# Reshaping a nanobody against NrdR

Our target was the transcriptional repressor NrdR: MKCPYCGDKETKVVDSRSYSDGNSIKRRRECDLCNKRFNTIEKIFNLPIVVIKKNGEVEEFDRNKIYQGIIRSLVKRSYVQNKVDEMIDEIEREILTNYDGKIHSNVLGDTILEKLFLFDEVAYIRFASVYNKFENLDSFLNTIKEVKKRKRKR

We started from this nanobody: ELQLVESGGGLVQAGGSLTVSCAASGRTFSTYYMAWSRQAPGKERELVAGISLFGRTVYADTVKGRFTISRDNAKNTLYLQMNSLKPEDTAMYYCAASNKFLLGSLERYAYWGQGTQVTVSG

The predicted pose of the binder on its target:
């Protein structure tokens, strides 16, 4: 791995630890040339997860869109940030294990609803009432992005 | 705290049908992902069917099309309808509960029943 300080291609691992409940490996690296140290996180590069839309089109799973949809339902709710990340990690693991990495968008939406039901009942109700108005998950998540943009303009 | 008790096992002829059930008590049944597992003599325990909080189902390939898992949250009961039974389906069948929906991960299931025996002859 290239050194971020001097650009030298020779860096070595000096420490490795489990991170994110075993989903990642945190490594401390040292540059052979400049001796500066930095941290890297090693994780699976591309989880082979796709979403199958109502019209049959296939799109890559977008973790950030899911995250934005979840945190919108948690507005003014008390929660711990890493617990949302853990929820999404569980969703990804369910898709890989139970659905062989291919999930229909309506099943994904229902999965999110079930996680929110266990996480925060108000967030569940908010998500359900808005999600049910849209024909698909993408329309719901894209609408959330547009609302956030408009609030920031002032 | 969640207690699970299986029933309905017995002897069935090959090609026959049987329904086993699992009664839950002690905690709120509706907040758990539920599963059926089985263990044949001399083999490792395996999960065969799972059902989510709101009724989504997943099945192991060995039972797809023959077994149907269902739940009745009002009665705190989990069911497994087994059709077209084969001698290979002979096993102790266990009910399990988890806060995670992972069919391939026995270690994720915190609550287990004592099992009900299903024997398929013929």
């Amino acid at each position: 791995m290239k050194c971020p300080y001097c650009g030298d291609k020779e860096t070595k691992v000096v420490d490795s630890r489990s991170y994110s409940d075993g989903n990642s490996i945190k490594r401390r690296r040292e540059c052979d040339l400049c001796n500066k140290r930095f941290n890297t996180i090693e994780k699976i590069f591309n989880l082979p997860i796709v979403v199958i839309k109502k019209n049959g089109e296939v799109e890559e799973f977008d973790r950030n869109k899911i995250y934005q949809g979840i945190i919108r339902s948690l507005v003014k709710r008390s929660y711990v940030q890493n617990k949302v990340d853990e929820m999404i990690d569980e969703i990804e693991r369910e898709i890989l294990t139970n659905y062989d990495g291919k999930i229909h968008s309506n099943v994904l939406g229902d999965t999110i609803l079930e996680k929110l039901f266990l996480f925060d009942e108000v967030a569940y109700i908010r998500f359900a009432s808005v999600y049910n108005k849209f024909e698909n998950l993408d329309s719901f998540l894209n609408t959330i992005k547009e609302v956030k943009k408009r609030k920031r303009k002032r | 705290e969640l207690q699970l008790v299986e029933s309905g096992g017995g002897l069935v002829q090959a090609g026959g049908s049987l329904t086993v059930s699992c009664a839950a008590s002690g905690r709120t049944f509706s907040t758990y992902y539920m599963a059926w597992s089985r263990q044949a003599p001399g083999k490792e325990r395996e999960l065969v069917a799972g059902i989510s909080l709101f009724g989504r189902t997943v099945y192991a390939d060995t039972v797809k099309g023959r077994f149907t898992i269902s739940r009745d949250n009002a009665k705190n009961t989990l069911y497994l309808q087994m059709n077209s039974l084969k001698p290979e389906d002979t096993a102790m069948y266990y009910c399990a509960a988890s806060n995670k929906f992972l069919l391939g991960s026995l270690e994720r299931y915190a609550y287990w029943g004592q099992g009900t025996q299903v024997t398929v002859s013929g």

The site was a mostly helical surface of NrdR, with the acidic E90, E94, E114 and E121 and a hydrophobic patch formed by L113, F117, L118 and Y124. From the nanobody's CDR2, L53 and F54 lay against that patch, and R56 paired with target E114. CDR3 ran along the stretch from target E90 to N98.

Numbering is sequential along each chain rather than by an antibody scheme, and every mutation is in the binder. All structures and binding effects here were computed, and would need experiments to confirm them. Each mutant was compared with the baseline, meaning the best design up to that point.

## T31→F + S52→L + V58→T

Computed binding went down sharply with T31→F + S52→L + V58→T. Binder S52 had hydrogen-bonded to target E114, V58 had rested on target N98 and Y99, and T31 had only grazed the hydrophobic patch. The mutant could not be placed reliably. Leucine cannot replace serine's hydrogen bond, a plausible cost, although the mutations were not separated.

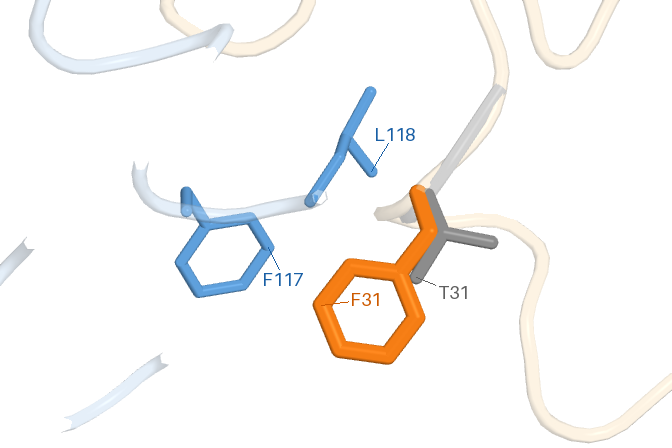
T31→F is overlaid on the earlier pose, with the old side chain gray, the new one orange, and target F117 and L118 blue. The close-ups each come from a single predicted structure, whose polar contacts are dashed; some don't hold up in repeat predictions, and the text doesn't count them.

## T31→R + F101→G + L102→I

The mutant T31→R + F101→G + L102→I was superior by the score and became the baseline. Where threonine had hardly reached, R31 lay against target F117 and L118 and formed a salt bridge with E121. Arginine suits such a border, with a long hydrocarbon stem for the patch and a positive tip for the acid.

In CDR3, G101 traded phenylalanine's contacts with target E94 and N98 for a backbone hydrogen bond to K115, while I102 extended its packing to target E90. Binder R56 gained a salt bridge to target E94, and binder K100 lost its own to E90. We could not assign the gain to any single mutation.

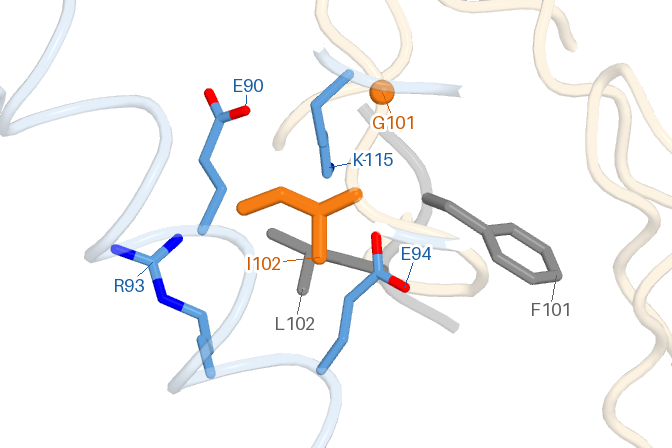
L102→I + F101→G appear by target E90, R93, E94 and K115, with the old binder laid onto the new pose.

## Y33→F + R56→Y + L103→Y

Predicted affinity was far lower for Y33→F + R56→Y + L103→Y, and no dependable pose emerged. In the baseline, Y33 had touched target L118, the L103 backbone had bonded to target E94 and N98, and R56 had bridged target E94 and E114. Removing the positive charge between those acids was one likely contributor.

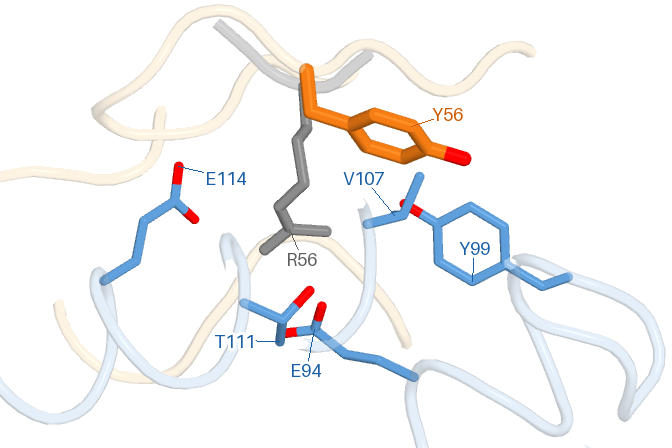
R56→Y is superimposed on the earlier pose among target E94, Y99, V107, T111 and E114.

## F54→I

On its own, F54→I made the design far inferior by the score. The phenylalanine had nestled among target L113, E114, F117 and Y124, and without it the binding mode was uncertain. Isoleucine is also hydrophobic, so the patch appeared to need the breadth and flat shape of the ring.

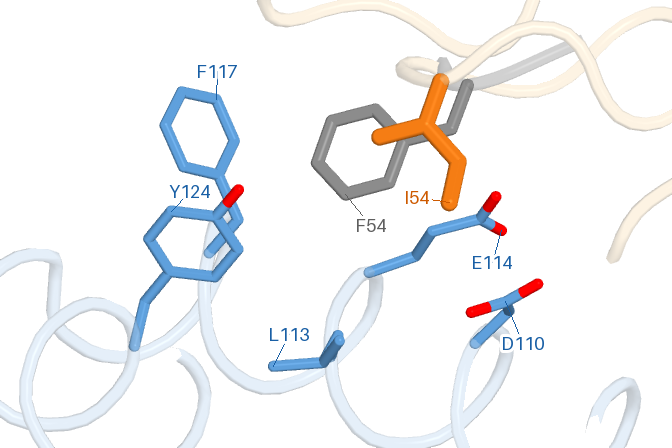
F54→I is shown with target D110, L113, E114, F117 and Y124.

## Y33→E + G101→D + L103→S

With Y33→E + G101→D + L103→S, computed binding went down steeply. There was no trustworthy complex to inspect. The mutations removed the ring that had rested on target L118 and altered CDR3 residues whose backbones had bonded to NrdR. They also brought negative charge toward an acidic surface, which may have added repulsion.

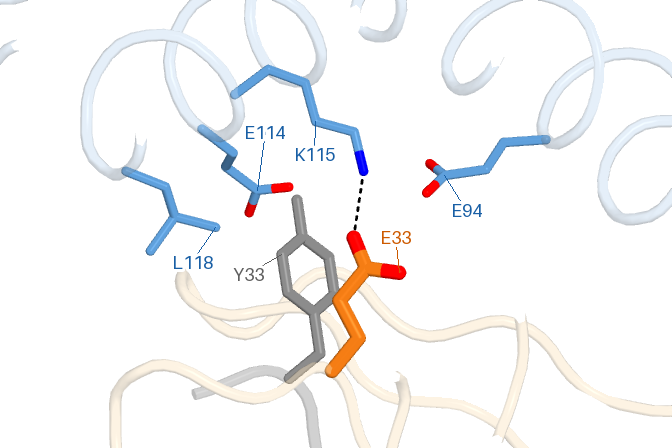
Y33→E is drawn beside target E94, E114, K115 and L118.

## Y33→Q + L53→Y + F54→E

Next came Y33→Q + L53→Y + F54→E, whose predicted affinity was much lower. All the original residues had touched the target's hydrophobic patch, and the mutant found no convincing position. Burying glutamate where F54 had been, beside target E114, would probably have been costly, though the other mutations may have contributed.

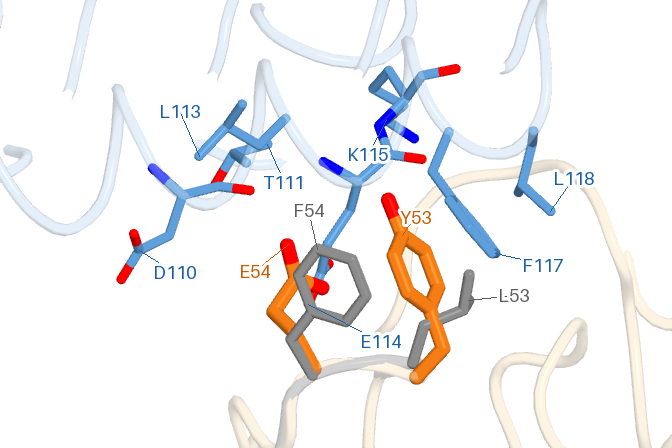
F54→E + L53→Y are laid onto the earlier pose with target D110, T111, L113, E114, K115, F117 and L118.

## R31→S + I102→Y + L103→H

The combination R31→S + I102→Y + L103→H was inferior by the score. S31 lost the salt bridge to target E121 and only brushed F117 and L118. CDR3 exchanged partners: Y102 moved to target N98, while H103 bonded to target E90 and leaned on R93. Those new contacts apparently did not repay the losses, which included binder F54's contact with target F117.

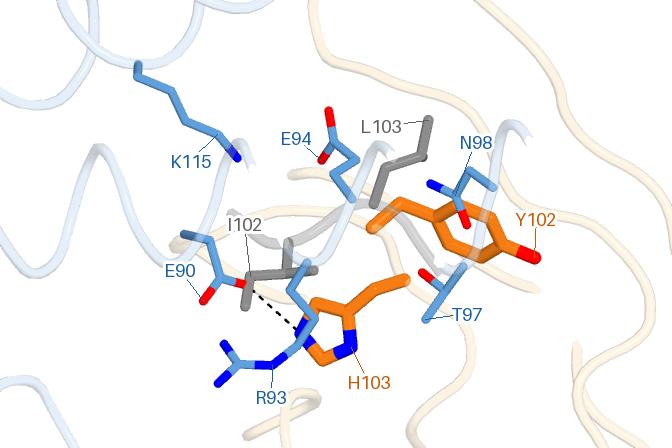
I102→Y + L103→H appear with target E90, R93, E94, T97, N98 and K115.

## S105→D

Computed binding went up with S105→D, and the mutation was carried forward. Neither serine nor aspartate held a steady contact with NrdR, and hydrogen bonds from binder R56 to target T111 and from binder L103 to target E94 were lost. The contacts did not explain this gain.

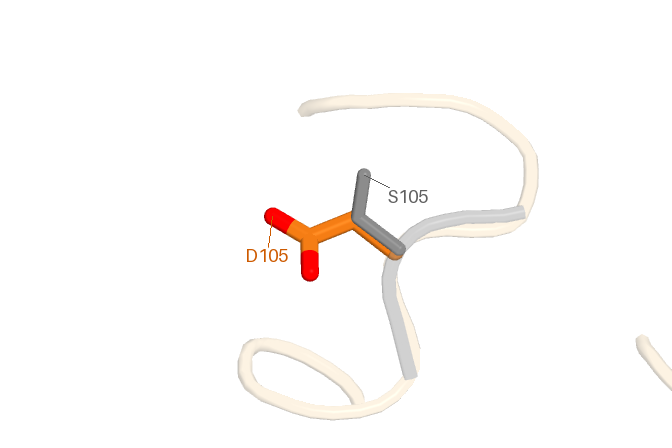
S105→D is shown with the old binder laid onto the new pose and no target residue near enough to draw.

## S30→R + V58→I + E107→S

Predicted affinity was essentially unchanged by S30→R + V58→I + E107→S, so the baseline stayed. R30 merely skimmed target F117, I58 sat on target N98 as valine had, and binder position 107 still had no lasting partner. A similar interface gave a similar result.

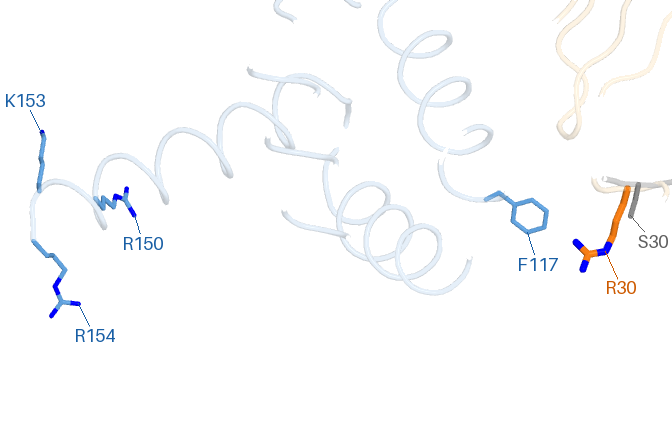
S30→R is drawn with target F117, R150, K153 and R154.

## Y33→S

The single mutation Y33→S lowered predicted affinity. Tyrosine had covered target L118, whereas serine made no persistent contact. No other contacts changed, suggesting that this position needed a side chain large enough to reach the patch.

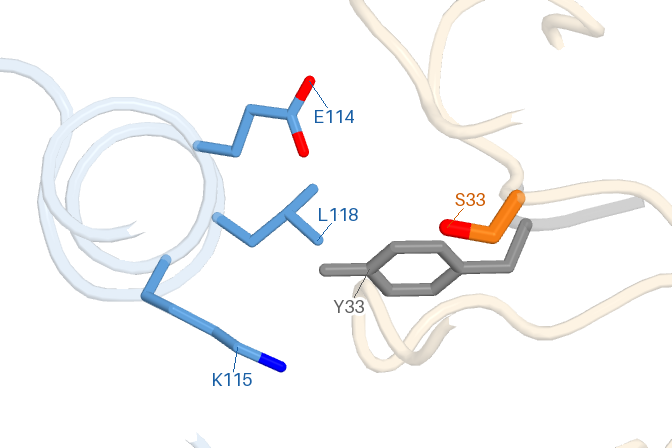
Y33→S appears next to target E114, K115 and L118.

## R56→M

By the score, R56→M was inferior to the baseline. Arginine had formed salt bridges with target E94 and E114 and a hydrogen bond with Y99. Methionine still reached the surface, at target D110 and E114, but offered only packing. Length alone seemed insufficient among these acids.

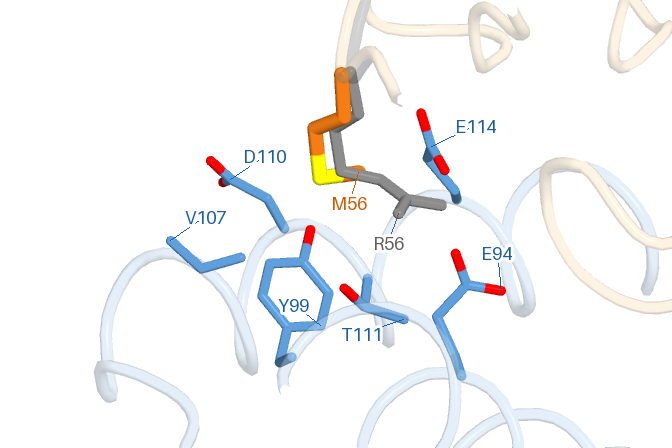
R56→M is shown among target E94, Y99, V107, D110, T111 and E114.

## F29→K + R56→K + L103→I

For F29→K + R56→K + L103→I, computed binding went far down, and the pose was unresolved. Lysine kept the charge at position 56 but lacked arginine's broad hydrogen-bonding tip. F29 had no steady target contact, though it may have supported CDR1 from within, and branching at I103 might have disturbed the backbone bond to target N98. Any of these could have mattered.

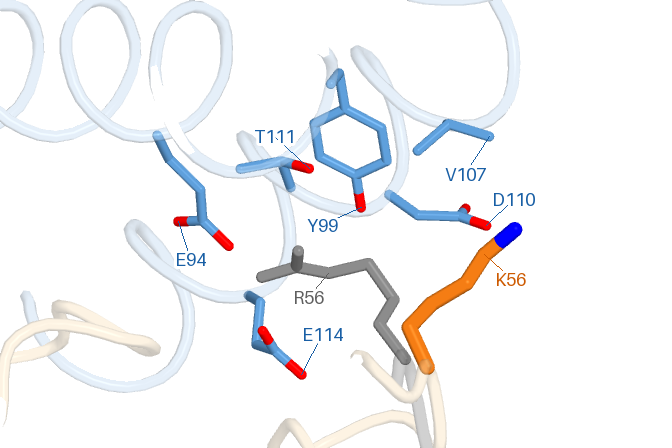
R56→K is overlaid on the earlier pose with target E94, Y99, V107, D110, T111 and E114.

## T28→Q + S30→E + R31→M

Predicted affinity came out lower with T28→Q + S30→E + R31→M. Q28 and E30 picked up contacts with the target's basic tail, at R150, K153 and R154. M31 lay on target F117 and L118 but could not pair with E121. Losing that salt bridge plausibly outweighed the added contacts.

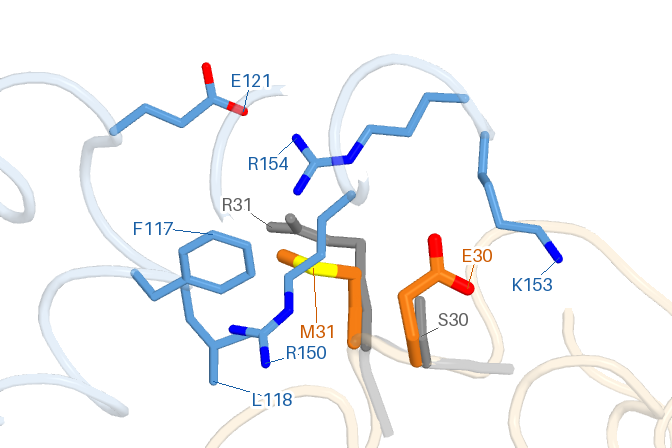
R31→M + S30→E are drawn with target F117, L118, E121, R150, K153 and R154.

## T28→D + G101→M + R108→D

The mutant T28→D + G101→M + R108→D was about level by the score and was not kept. Reversing the charge at binder position 108 replaced a likely repulsion from target R93 with a salt bridge, but gave up the bridge to target D21. M101 gained packing on target R93 and E94 while losing the backbone bond to K115, and D28 remained unengaged. The trades appeared to cancel.

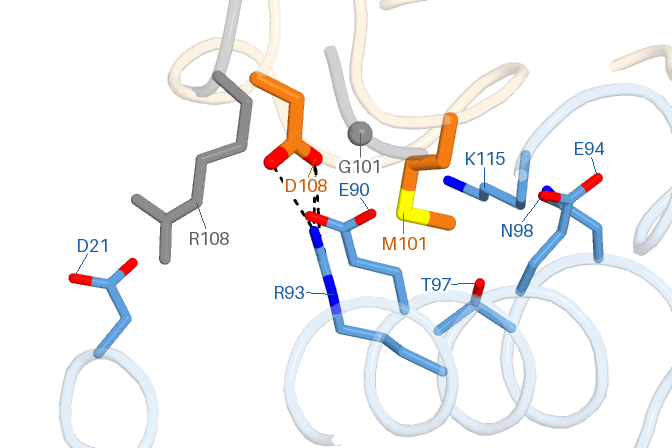
G101→M + R108→D appear with target D21, E90, R93, E94, T97, N98 and K115.

## T28→D + S30→R + K100→H

With T28→D + S30→R + K100→H, predicted affinity was higher, and this became the baseline. None of these positions held a steady target contact before or after, so the contacts left the gain unexplained. T28→D and S30→R had each appeared in a neutral mutant, but alongside other mutations, so we could not single out K100→H.

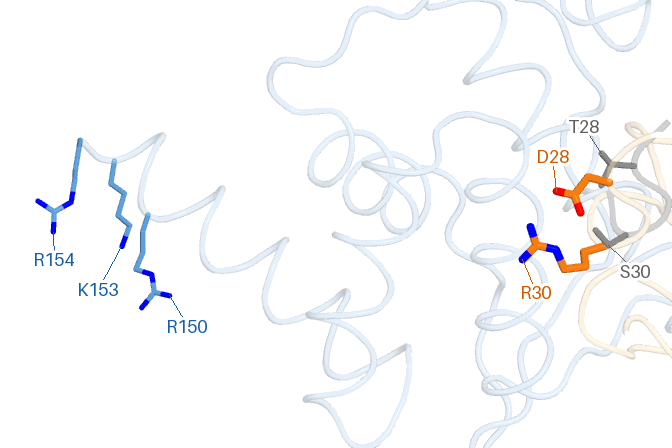
S30→R + T28→D are shown with target R150, K153 and R154.

## L103→N

Computed binding went down with L103→N. The leucine's backbone had hydrogen-bonded to target N98, while asparagine made only glancing contacts. Its neighbours rearranged too, with binder G101 losing target K115 and binder I102 losing target E90, although other contacts formed. Leucine may have helped hold the loop in shape.

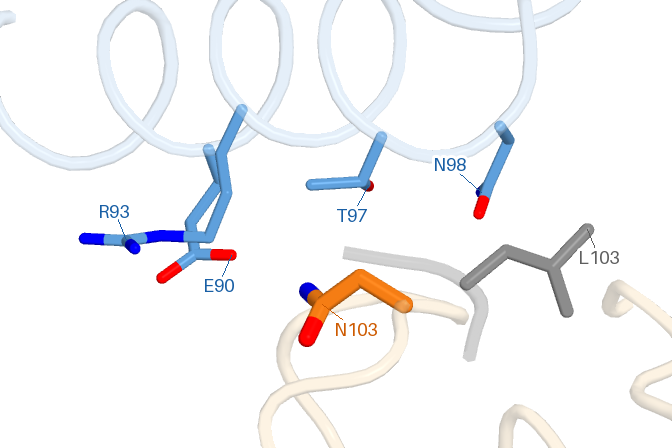
L103→N appears by target E90, R93, T97 and N98, with the old binder laid onto the new pose.

## R31→N + Y33→S + D105→N

The set R31→N + Y33→S + D105→N was far inferior by the score and gave no credible pose. Binder R31 had engaged target F117, L118 and E121, while binder Y33 had touched target L118 and bonded to K115. Y33→S had already hurt alone, and shortening R31 or neutralizing D105 probably compounded the damage.

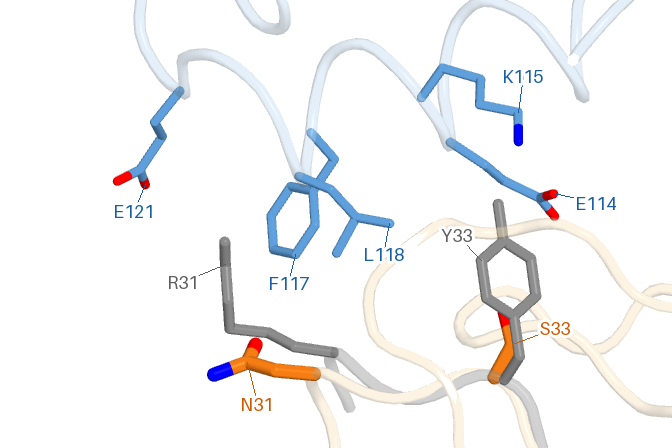
R31→N + Y33→S are drawn beside target E114, K115, F117, L118 and E121.

## R31→N + I102→L + D105→S

Predicted affinity was much lower after R31→N + I102→L + D105→S. The nanobody shifted, N31 lost the bridge to target E121, and L102 made a backbone bond to target E94 in place of isoleucine's packing. Binder R108 also lost target D21. Since D105→S undid an earlier gain, the decline could not be laid on position 31 alone.

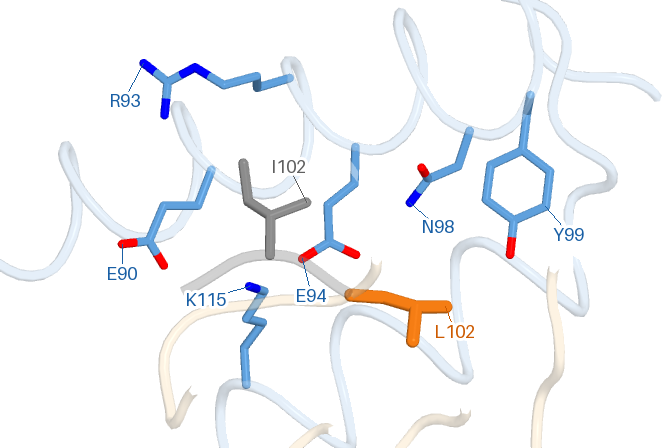
I102→L is shown with target E90, R93, E94, N98, Y99 and K115.

## T28→D + S30→R + T31→R + K100→H + F101→G + L102→I + S105→D

The best design overall carried these mutations and was far superior to the start by the score, with a confidently predicted interface.

Its sequence was: ELQLVESGGGLVQAGGSLTVSCAASGRDFRRYYMAWSRQAPGKERELVAGISLFGRTVYADTVKGRFTISRDNAKNTLYLQMNSLKPEDTAMYYCAASNHGILGDLERYAYWGQGTQVTVSG

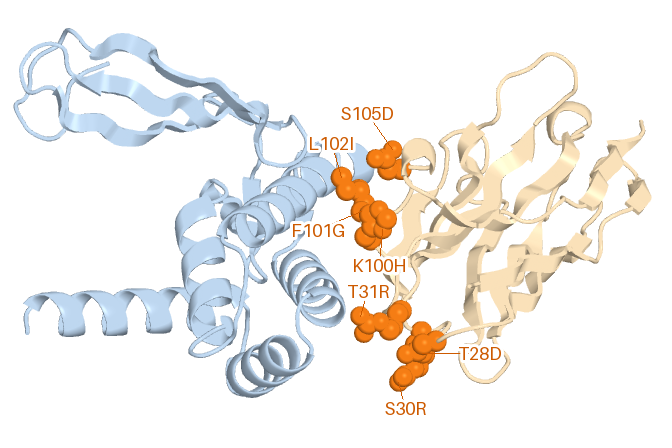
The whole final complex has the target in pale blue, the binder in pale orange, and side chains that differ from the start as orange spheres.

So what did NrdR want from a binder? The predictions favored covering its hydrophobic patch with an aromatic F54, supported by L53 and a large side chain such as tyrosine at 33. Around that core they favored arginines facing acids, with binder R31 at target E121 and binder R56 between target E94 and E114. The small, polar S52 also bonded to target E114, though it was never tested alone.

In CDR3, the favored design used the backbones of G101 and L103 to bond to target K115 and N98, and the hydrophobic I102 to lie across target E90, R93 and E94. Aspartate at binder position 105 helped without a firm contact, as did D28, R30 and H100 as a group.

The predictions argued against removing the ring at binder position 54, shrinking 33, or replacing L103 with asparagine. Every mutant that gave up arginine at 31 or 56 also had lower predicted affinity, even when it gained contacts elsewhere.